Engineer: The target is a DUF3870 domain-containing protein from Eubacteriales, and the design is a 67-residue minibinder.

Target sequence: MDYPENTIYLVGHAKVANDNPISQAYGIFFLSIVVEKDTHRIVDIASNAILEVSRNFVRCMLTGCDLLDGMDEAVSRVRSRYYGSSQKALVAALRDANGRLRDILSVRK

Starting binder: SSFEDIADQLADAGRDVFPDLDVRPADRRLRRWLRRNPHASLSEFMQVGGRIFNEAYAAYLERKARQ

Modelled complex:
């Protein structure tokens, strides 16, 4: 997969809280995000959800969101449109990715 | 490559959650898959990478439960 030179890559993650032993085997929600360096807009995004329709919906819903300063809008889209058992994990992974982006930007300064 | 950087971050996330887990076998499986699938989408990469690492976590948790 080729992405433009002006993009950066990062991964957010979150534990999925549950009491089911089978769910413990799949207990980390990963979210890979490609953002444009200057705008911090999401150009591609994918979770580790098993179903392609779930991964595609997340991509369609969140592409274009500002990962640095647009978290309220991104979270609002998730909460209003993504009614799966992993909704809370997706929100947590987005917030983790935002924190990692802020760390990357502060180190590069 | 871009996917190698993302694979590194998946391994780092695993170490954050399970500090004593050896992620090298999972990382090696993922990099082998990347060599066979050089044009994979991010979605395909995350399905496979997520599965590989979560299988490693499951095996780790079973070992810890036996200790």
């Amino acid at each position: 997969m080729d992405y433009p030179e002006n993009t950066i890559y990062l991964v957010g993650h979150a534990k999925v809280a549950n009491d089911n032993p089978i769910s413990q085997a799949y207990g980390i929600f990963f979210l890979s995000i490609v953002v444009e360096k200057d705008t911090h807009r999401i150009v591609d995004i994918a979770s580790n959800a098993i179903l392609e329709v779930s991964r595609n919906f997340v991509r369609c819903m969140l592409t274009g969101c500002d990962l640095l300063d647009g978290m309220d809008e991104a979270v609002s889209r998730v909460r209003s449109r993504y009614y799966g058992s992993s909704q809370k994990a997706l929100v947590a992974a987005l917030r983790d990715a935002n924190g990692r982006l802020r760390d990357i930007l502060s180190v590069r300064k | 490559s871009s996917f190698e950087d993302i694979a590194d971050q998946l391994a780092d996330a695993g170490r954050d959650v399970f500090p004593d887990l050896d992620v090298r076998p999972a990382d090696r499986r993922l990099r082998r898959w990347l060599r066979r699938n050089p044009h994979a989408s991010l979605s395909e990469f995350m399905q496979v990478g997520g599965r590989i690492f979560n299988e490693a976590y499951a095996a780790y948790l079973e070992r810890k439960a036996r200790q």

What is the site like?

Analyst: It is mostly beta strands, met by binder helices 1 and 3. Binder Leu10, Ala13 and Met46 gather around target Phe30, while hydrogen bonds reach the target's backbone and its Arg55. All structures and binding effects here are computed, not measured.

Engineer: Is Gly14→Thr an improvement over the starting design?

Analyst: Yes, a predicted improvement, and it becomes the working design. Glycine here in helix 1 has no steady contact, whereas threonine rests against target Ile28. Its methyl group plausibly suits that hydrophobic neighbour. Binder Phe18 also gains target Lys15, while binder Tyr57 shifts from target Ile28 and Phe30 to Tyr26.

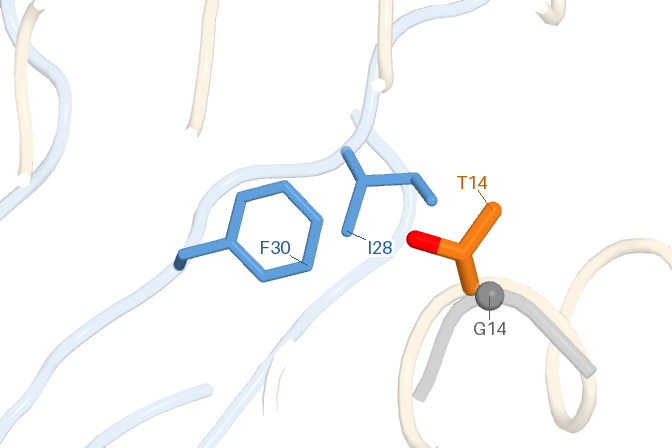
Gly14→Thr near target Ile28 and Phe30, with the old side chain gray, the new one orange and target residues blue. Only one of the repeated predictions is pictured each time, with dashes for its possible hydrogen bonds; the text counts only contacts that most of the models share.

Engineer: What does Ser2→Gly do to affinity?

Analyst: Nothing discernible is predicted, so serine stays. Neither residue makes lasting contact with the target from the start of helix 1.

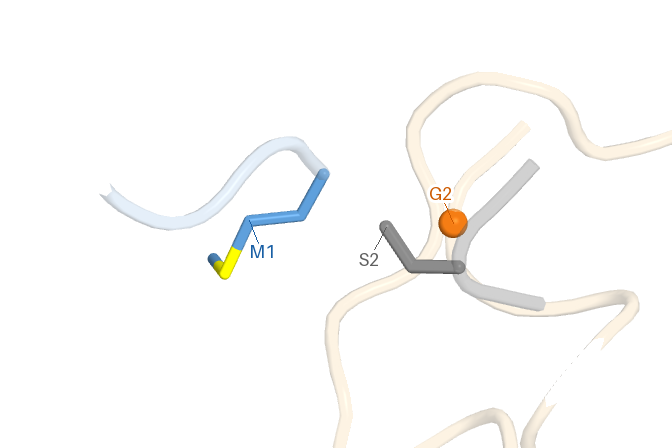
Ser2→Gly, shown with target Met1.

Engineer: Is Gly50→Phe predicted to improve on the working design?

Analyst: No, it is a large step backward. Gly50 in helix 3 only grazes target Phe30 and Asn48, and with phenylalanine the binder cannot be placed reliably. The helix probably lies too close to the target to fit a ring.

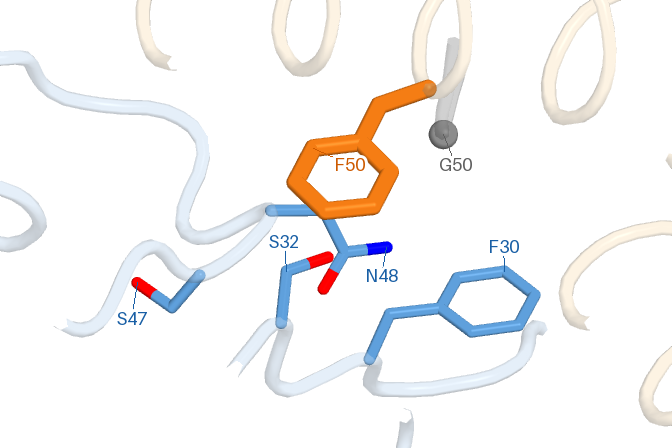
Gly50→Phe amid target Phe30, Ser32, Ser47 and Asn48.

Engineer: Would Thr14→Ile/Gln47→Val hurt binding?

Analyst: Yes, the pair is predicted to hurt. Position 14 moves from target Ile28 to Phe30, while valine in helix 3 still meets target Arg55. Despite some new packing elsewhere, binder Gln9 loses its hydrogen bond to the backbone of target Val11. That may be the cost, but neither change can be blamed alone.

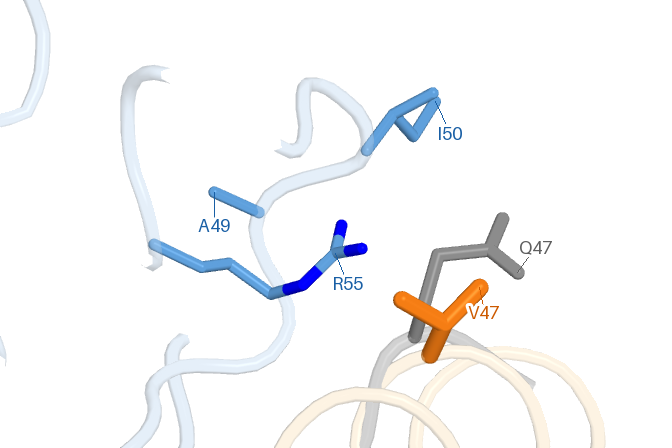
Gln47→Val beside target Ala49, Ile50 and Arg55.

Engineer: Does Ser43→Ala beat the working design?

Analyst: No, it is a predicted setback. This helix 3 serine hydrogen-bonds to target Arg55 through both side chain and backbone. Alanine lacks the hydroxyl and merely brushes target Ala46 and Arg59, so the lost bonds are a likely cause. The salt bridge from binder Asp16 to target Arg100 also goes.

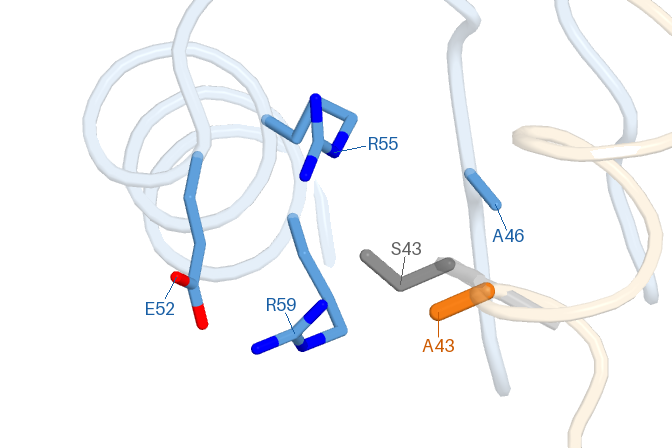
Ser43→Ala with target Ala46, Glu52, Arg55 and Arg59.

Engineer: How does Gly50→Ile affect affinity?

Analyst: Predicted affinity falls sharply. Glycine's light contact with target Phe30 and Asn48 gives way to an uncertain binding arrangement. Aromatic and branched side chains fare alike here, suggesting a lack of room.

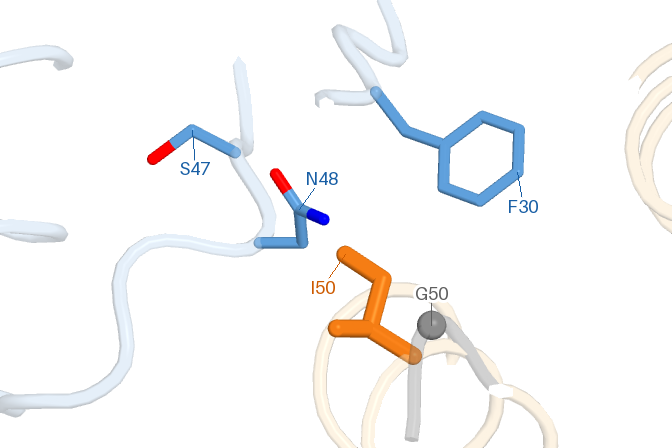
Gly50→Ile near target Phe30, Ser47 and Asn48.

Engineer: Is Phe3→Leu expected to be an improvement?

Analyst: No, roughly equal, and it is not kept. Phenylalanine in helix 1 lies against target Met1, which leucine hardly reaches, so that contact seems to matter little.

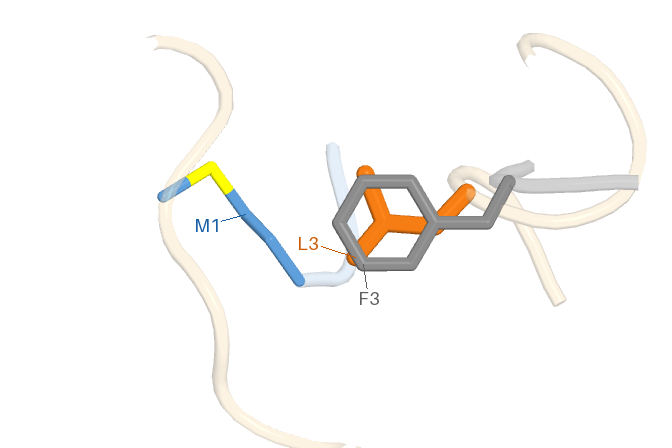
Phe3→Leu beside target Met1.

Engineer: Would Leu42→Pro weaken the binder's hold?

Analyst: Yes, that is the prediction. Leucine in helix 3 covers target Ser32, Asp44, Ile45 and Ala46, while proline meets Tyr3 instead. Binder Ser43 also loses its backbone bond to target Arg55. Proline probably leaves the strands less covered and may distort the helix.

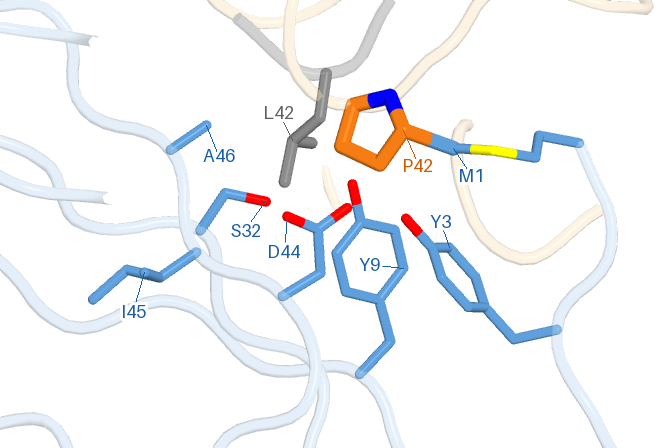
Leu42→Pro with target residues including Tyr3, Ser32, Asp44, Ile45 and Ala46.

Engineer: Is Asn54→Trp better than the working design?

Analyst: No, it is modelled as worse. Asparagine in helix 3 touches target Gly27 and hydrogen-bonds to the backbone of Ile28. Tryptophan trades these for target Tyr26, which binder Tyr57 leaves. Aromatic bulk appears a poor substitute for a well-placed amide.

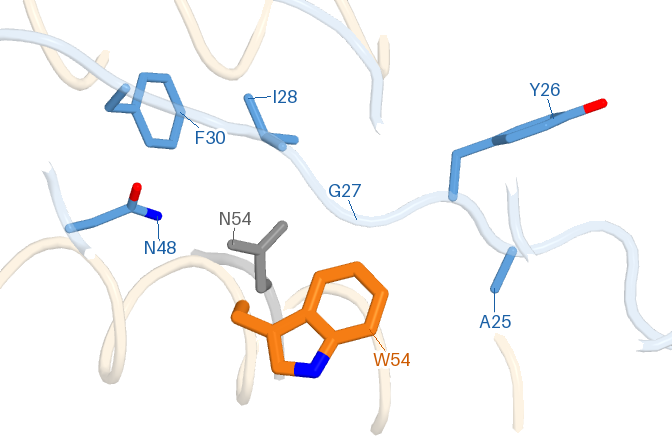
Asn54→Trp with target residues including Tyr26, Gly27 and Ile28.

Engineer: What is the effect of Met46→His?

Analyst: Computed affinity drops greatly. Methionine reaches from helix 3 across target Phe30, Ser32, Ala46 and Ser47, but histidine yields no dependable complex. A rigid, polar ring presumably cannot follow the surface as a flexible, nonpolar chain does.

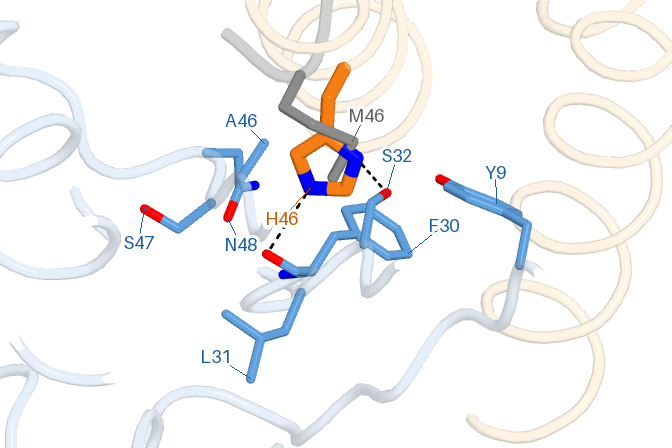
Met46→His with target residues including Phe30, Ser32, Ala46 and Ser47.

Engineer: Is Gln9→Val predicted to do better than the working design?

Analyst: No, a step backward. Valine in helix 1 contacts target Tyr9 and Val11, but its side chain cannot replace glutamine's hydrogen bond to the Val11 backbone. That loss may explain it, along with valine's lower preference for helices.

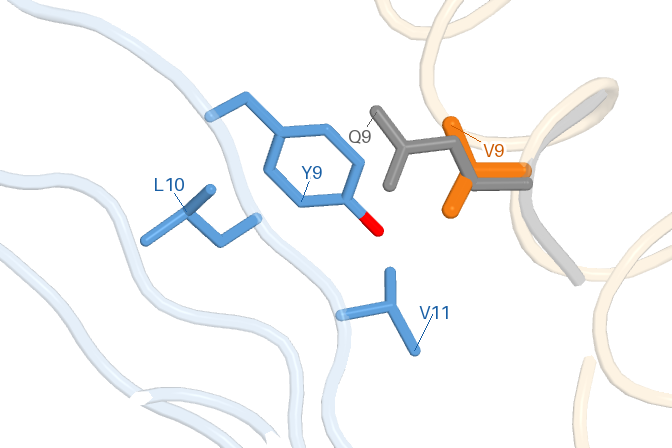
Gln9→Val alongside target Tyr9, Leu10 and Val11.

Engineer: Would Asp16→Ser hurt?

Analyst: No, it is predicted to have no real effect, and aspartate stays. Serine in helix 1 gives up the salt bridge to target Arg100 and most contact with His13. Salt bridges often add little when water competes for the charges, which may apply here.

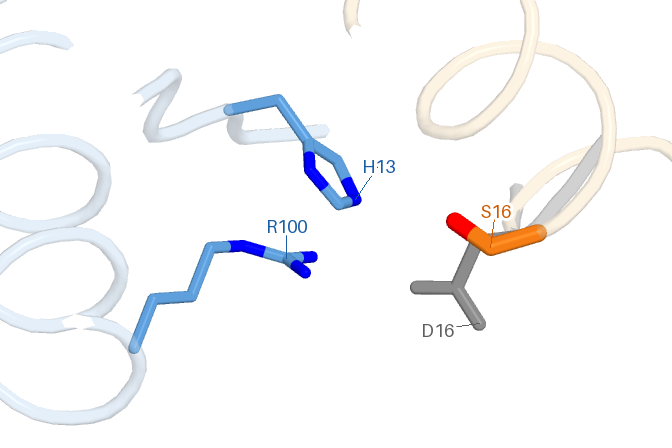
Asp16→Ser near target His13 and Arg100.

Engineer: Is Ala40→Met/Leu61→Tyr an improvement?

Analyst: No, predicted binding is weaker. Loop position 40 only skims target Met1 either way. In helix 3, Tyr61 meets target Ala25 where leucine grazed Tyr26, and elsewhere binder Phe18 loses target Lys15. These contacts neither explain the decline clearly nor single out either change.

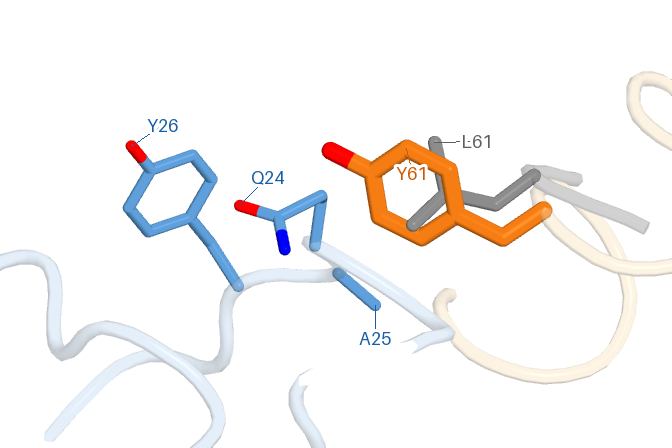
Leu61→Tyr beside target Gln24, Ala25 and Tyr26.

Engineer: How does affinity respond to Ser2→Gly/Asp5→Glu?

Analyst: Predicted affinity increases, and both changes join Thr14 in the working design. Neither original helix 1 residue has a steady contact. Now Glu5 lies against target Tyr9 and Gly2 just reaches it, though binder Leu42 loses target Ser32. Ser2→Gly alone is neutral, so glutamate's extra length may be what helps, but it could depend on the pairing.

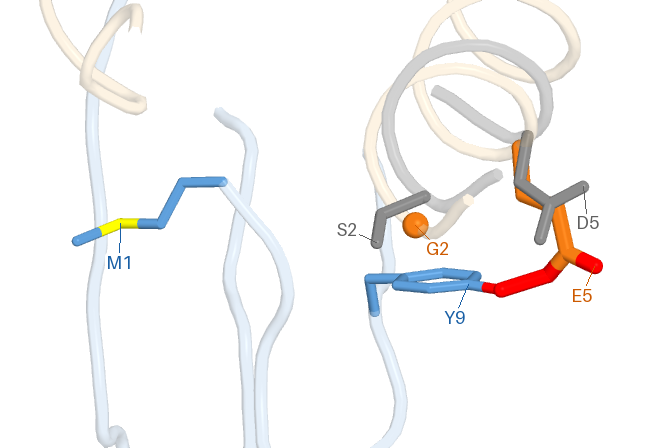
Ser2→Gly/Asp5→Glu with target Met1 and Tyr9.

Engineer: Is Ser43→Glu expected to improve on that design?

Analyst: No, it is a major step backward. Glutamate forms salt bridges with target Arg55 and Arg59, but serine's hydrogen bonds to Arg55 disappear. Together with the alanine variant, this suggests that a small hydroxyl group's fit matters more than complementary charge.

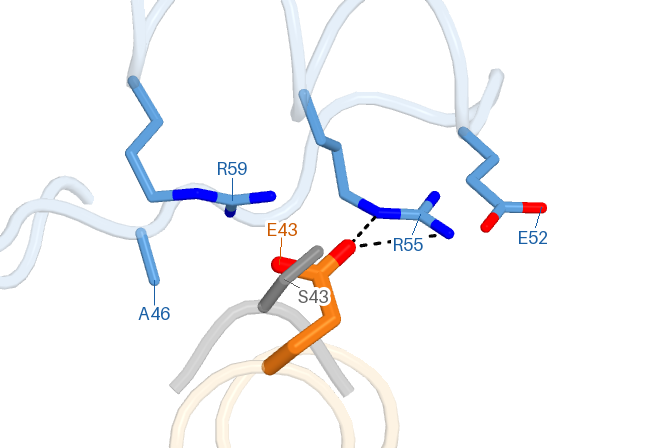
Ser43→Glu among target Ala46, Glu52, Arg55 and Arg59.

Engineer: Would Phe18→Ala hurt how the binder sticks?

Analyst: No, it is predicted to help greatly, and it is kept. This loop phenylalanine rests on target Lys15 and Ile28, while alanine has no steady contact. However, binder Asp16 now settles against target His13, and binder Tyr57 against target Ile28. Removing the ring may let both helices seat better, though the contacts do not fully explain so large a gain.

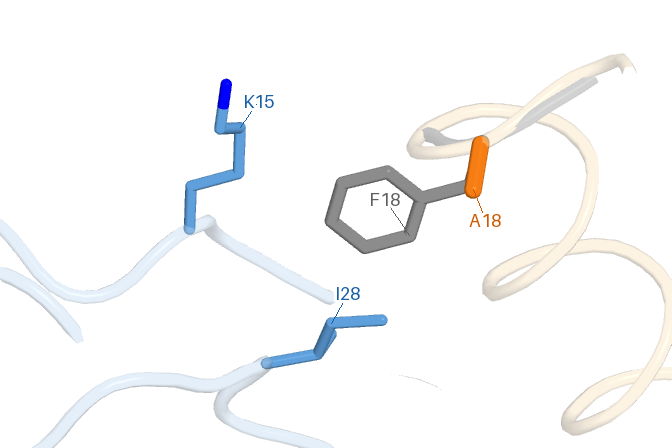
Phe18→Ala near target Lys15 and Ile28.

Engineer: Which design is best overall?

Analyst: The one carrying Ser2→Gly/Asp5→Glu/Gly14→Thr/Phe18→Ala. It is predicted to bind far better than the start, with a confidently modelled interface.

Final binder: SGFEEIADQLADATRDVAPDLDVRPADRRLRRWLRRNPHASLSEFMQVGGRIFNEAYAAYLERKARQ

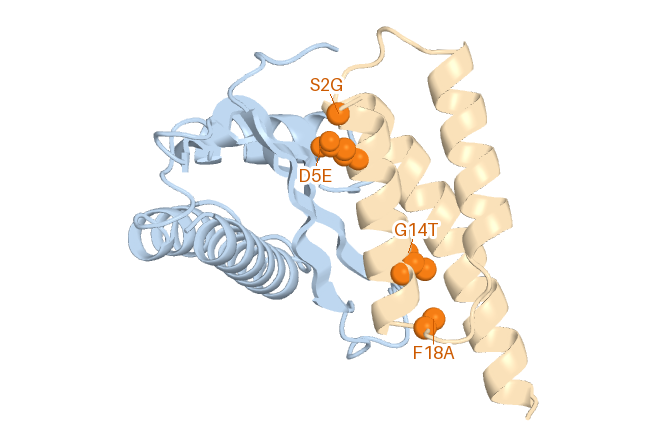
The whole final complex, with the target pale blue, the binder pale orange and side chains that differ from the start as orange spheres.

Engineer: What does this target want from a binder?

Analyst: The predictions favor nonpolar side chains over the strands, notably binder Leu42 and Met46, with glycine at 50 where space appears tight. Around them, they favor neutral hydrogen-bonding residues: Gln9 and Asn54 for the target's backbone, and Ser43 for its Arg55. They also prefer threonine at 14 against target Ile28, Gly2 with Glu5 near target Tyr9, and a small alanine at 18. Binder positions 3 and 16 seem more tolerant.

They argue against bulk at 50, histidine at 46, proline at 42, and trading the hydrogen bonds at 9, 43 or 54 for nonpolar contact or, at 43, for salt bridges.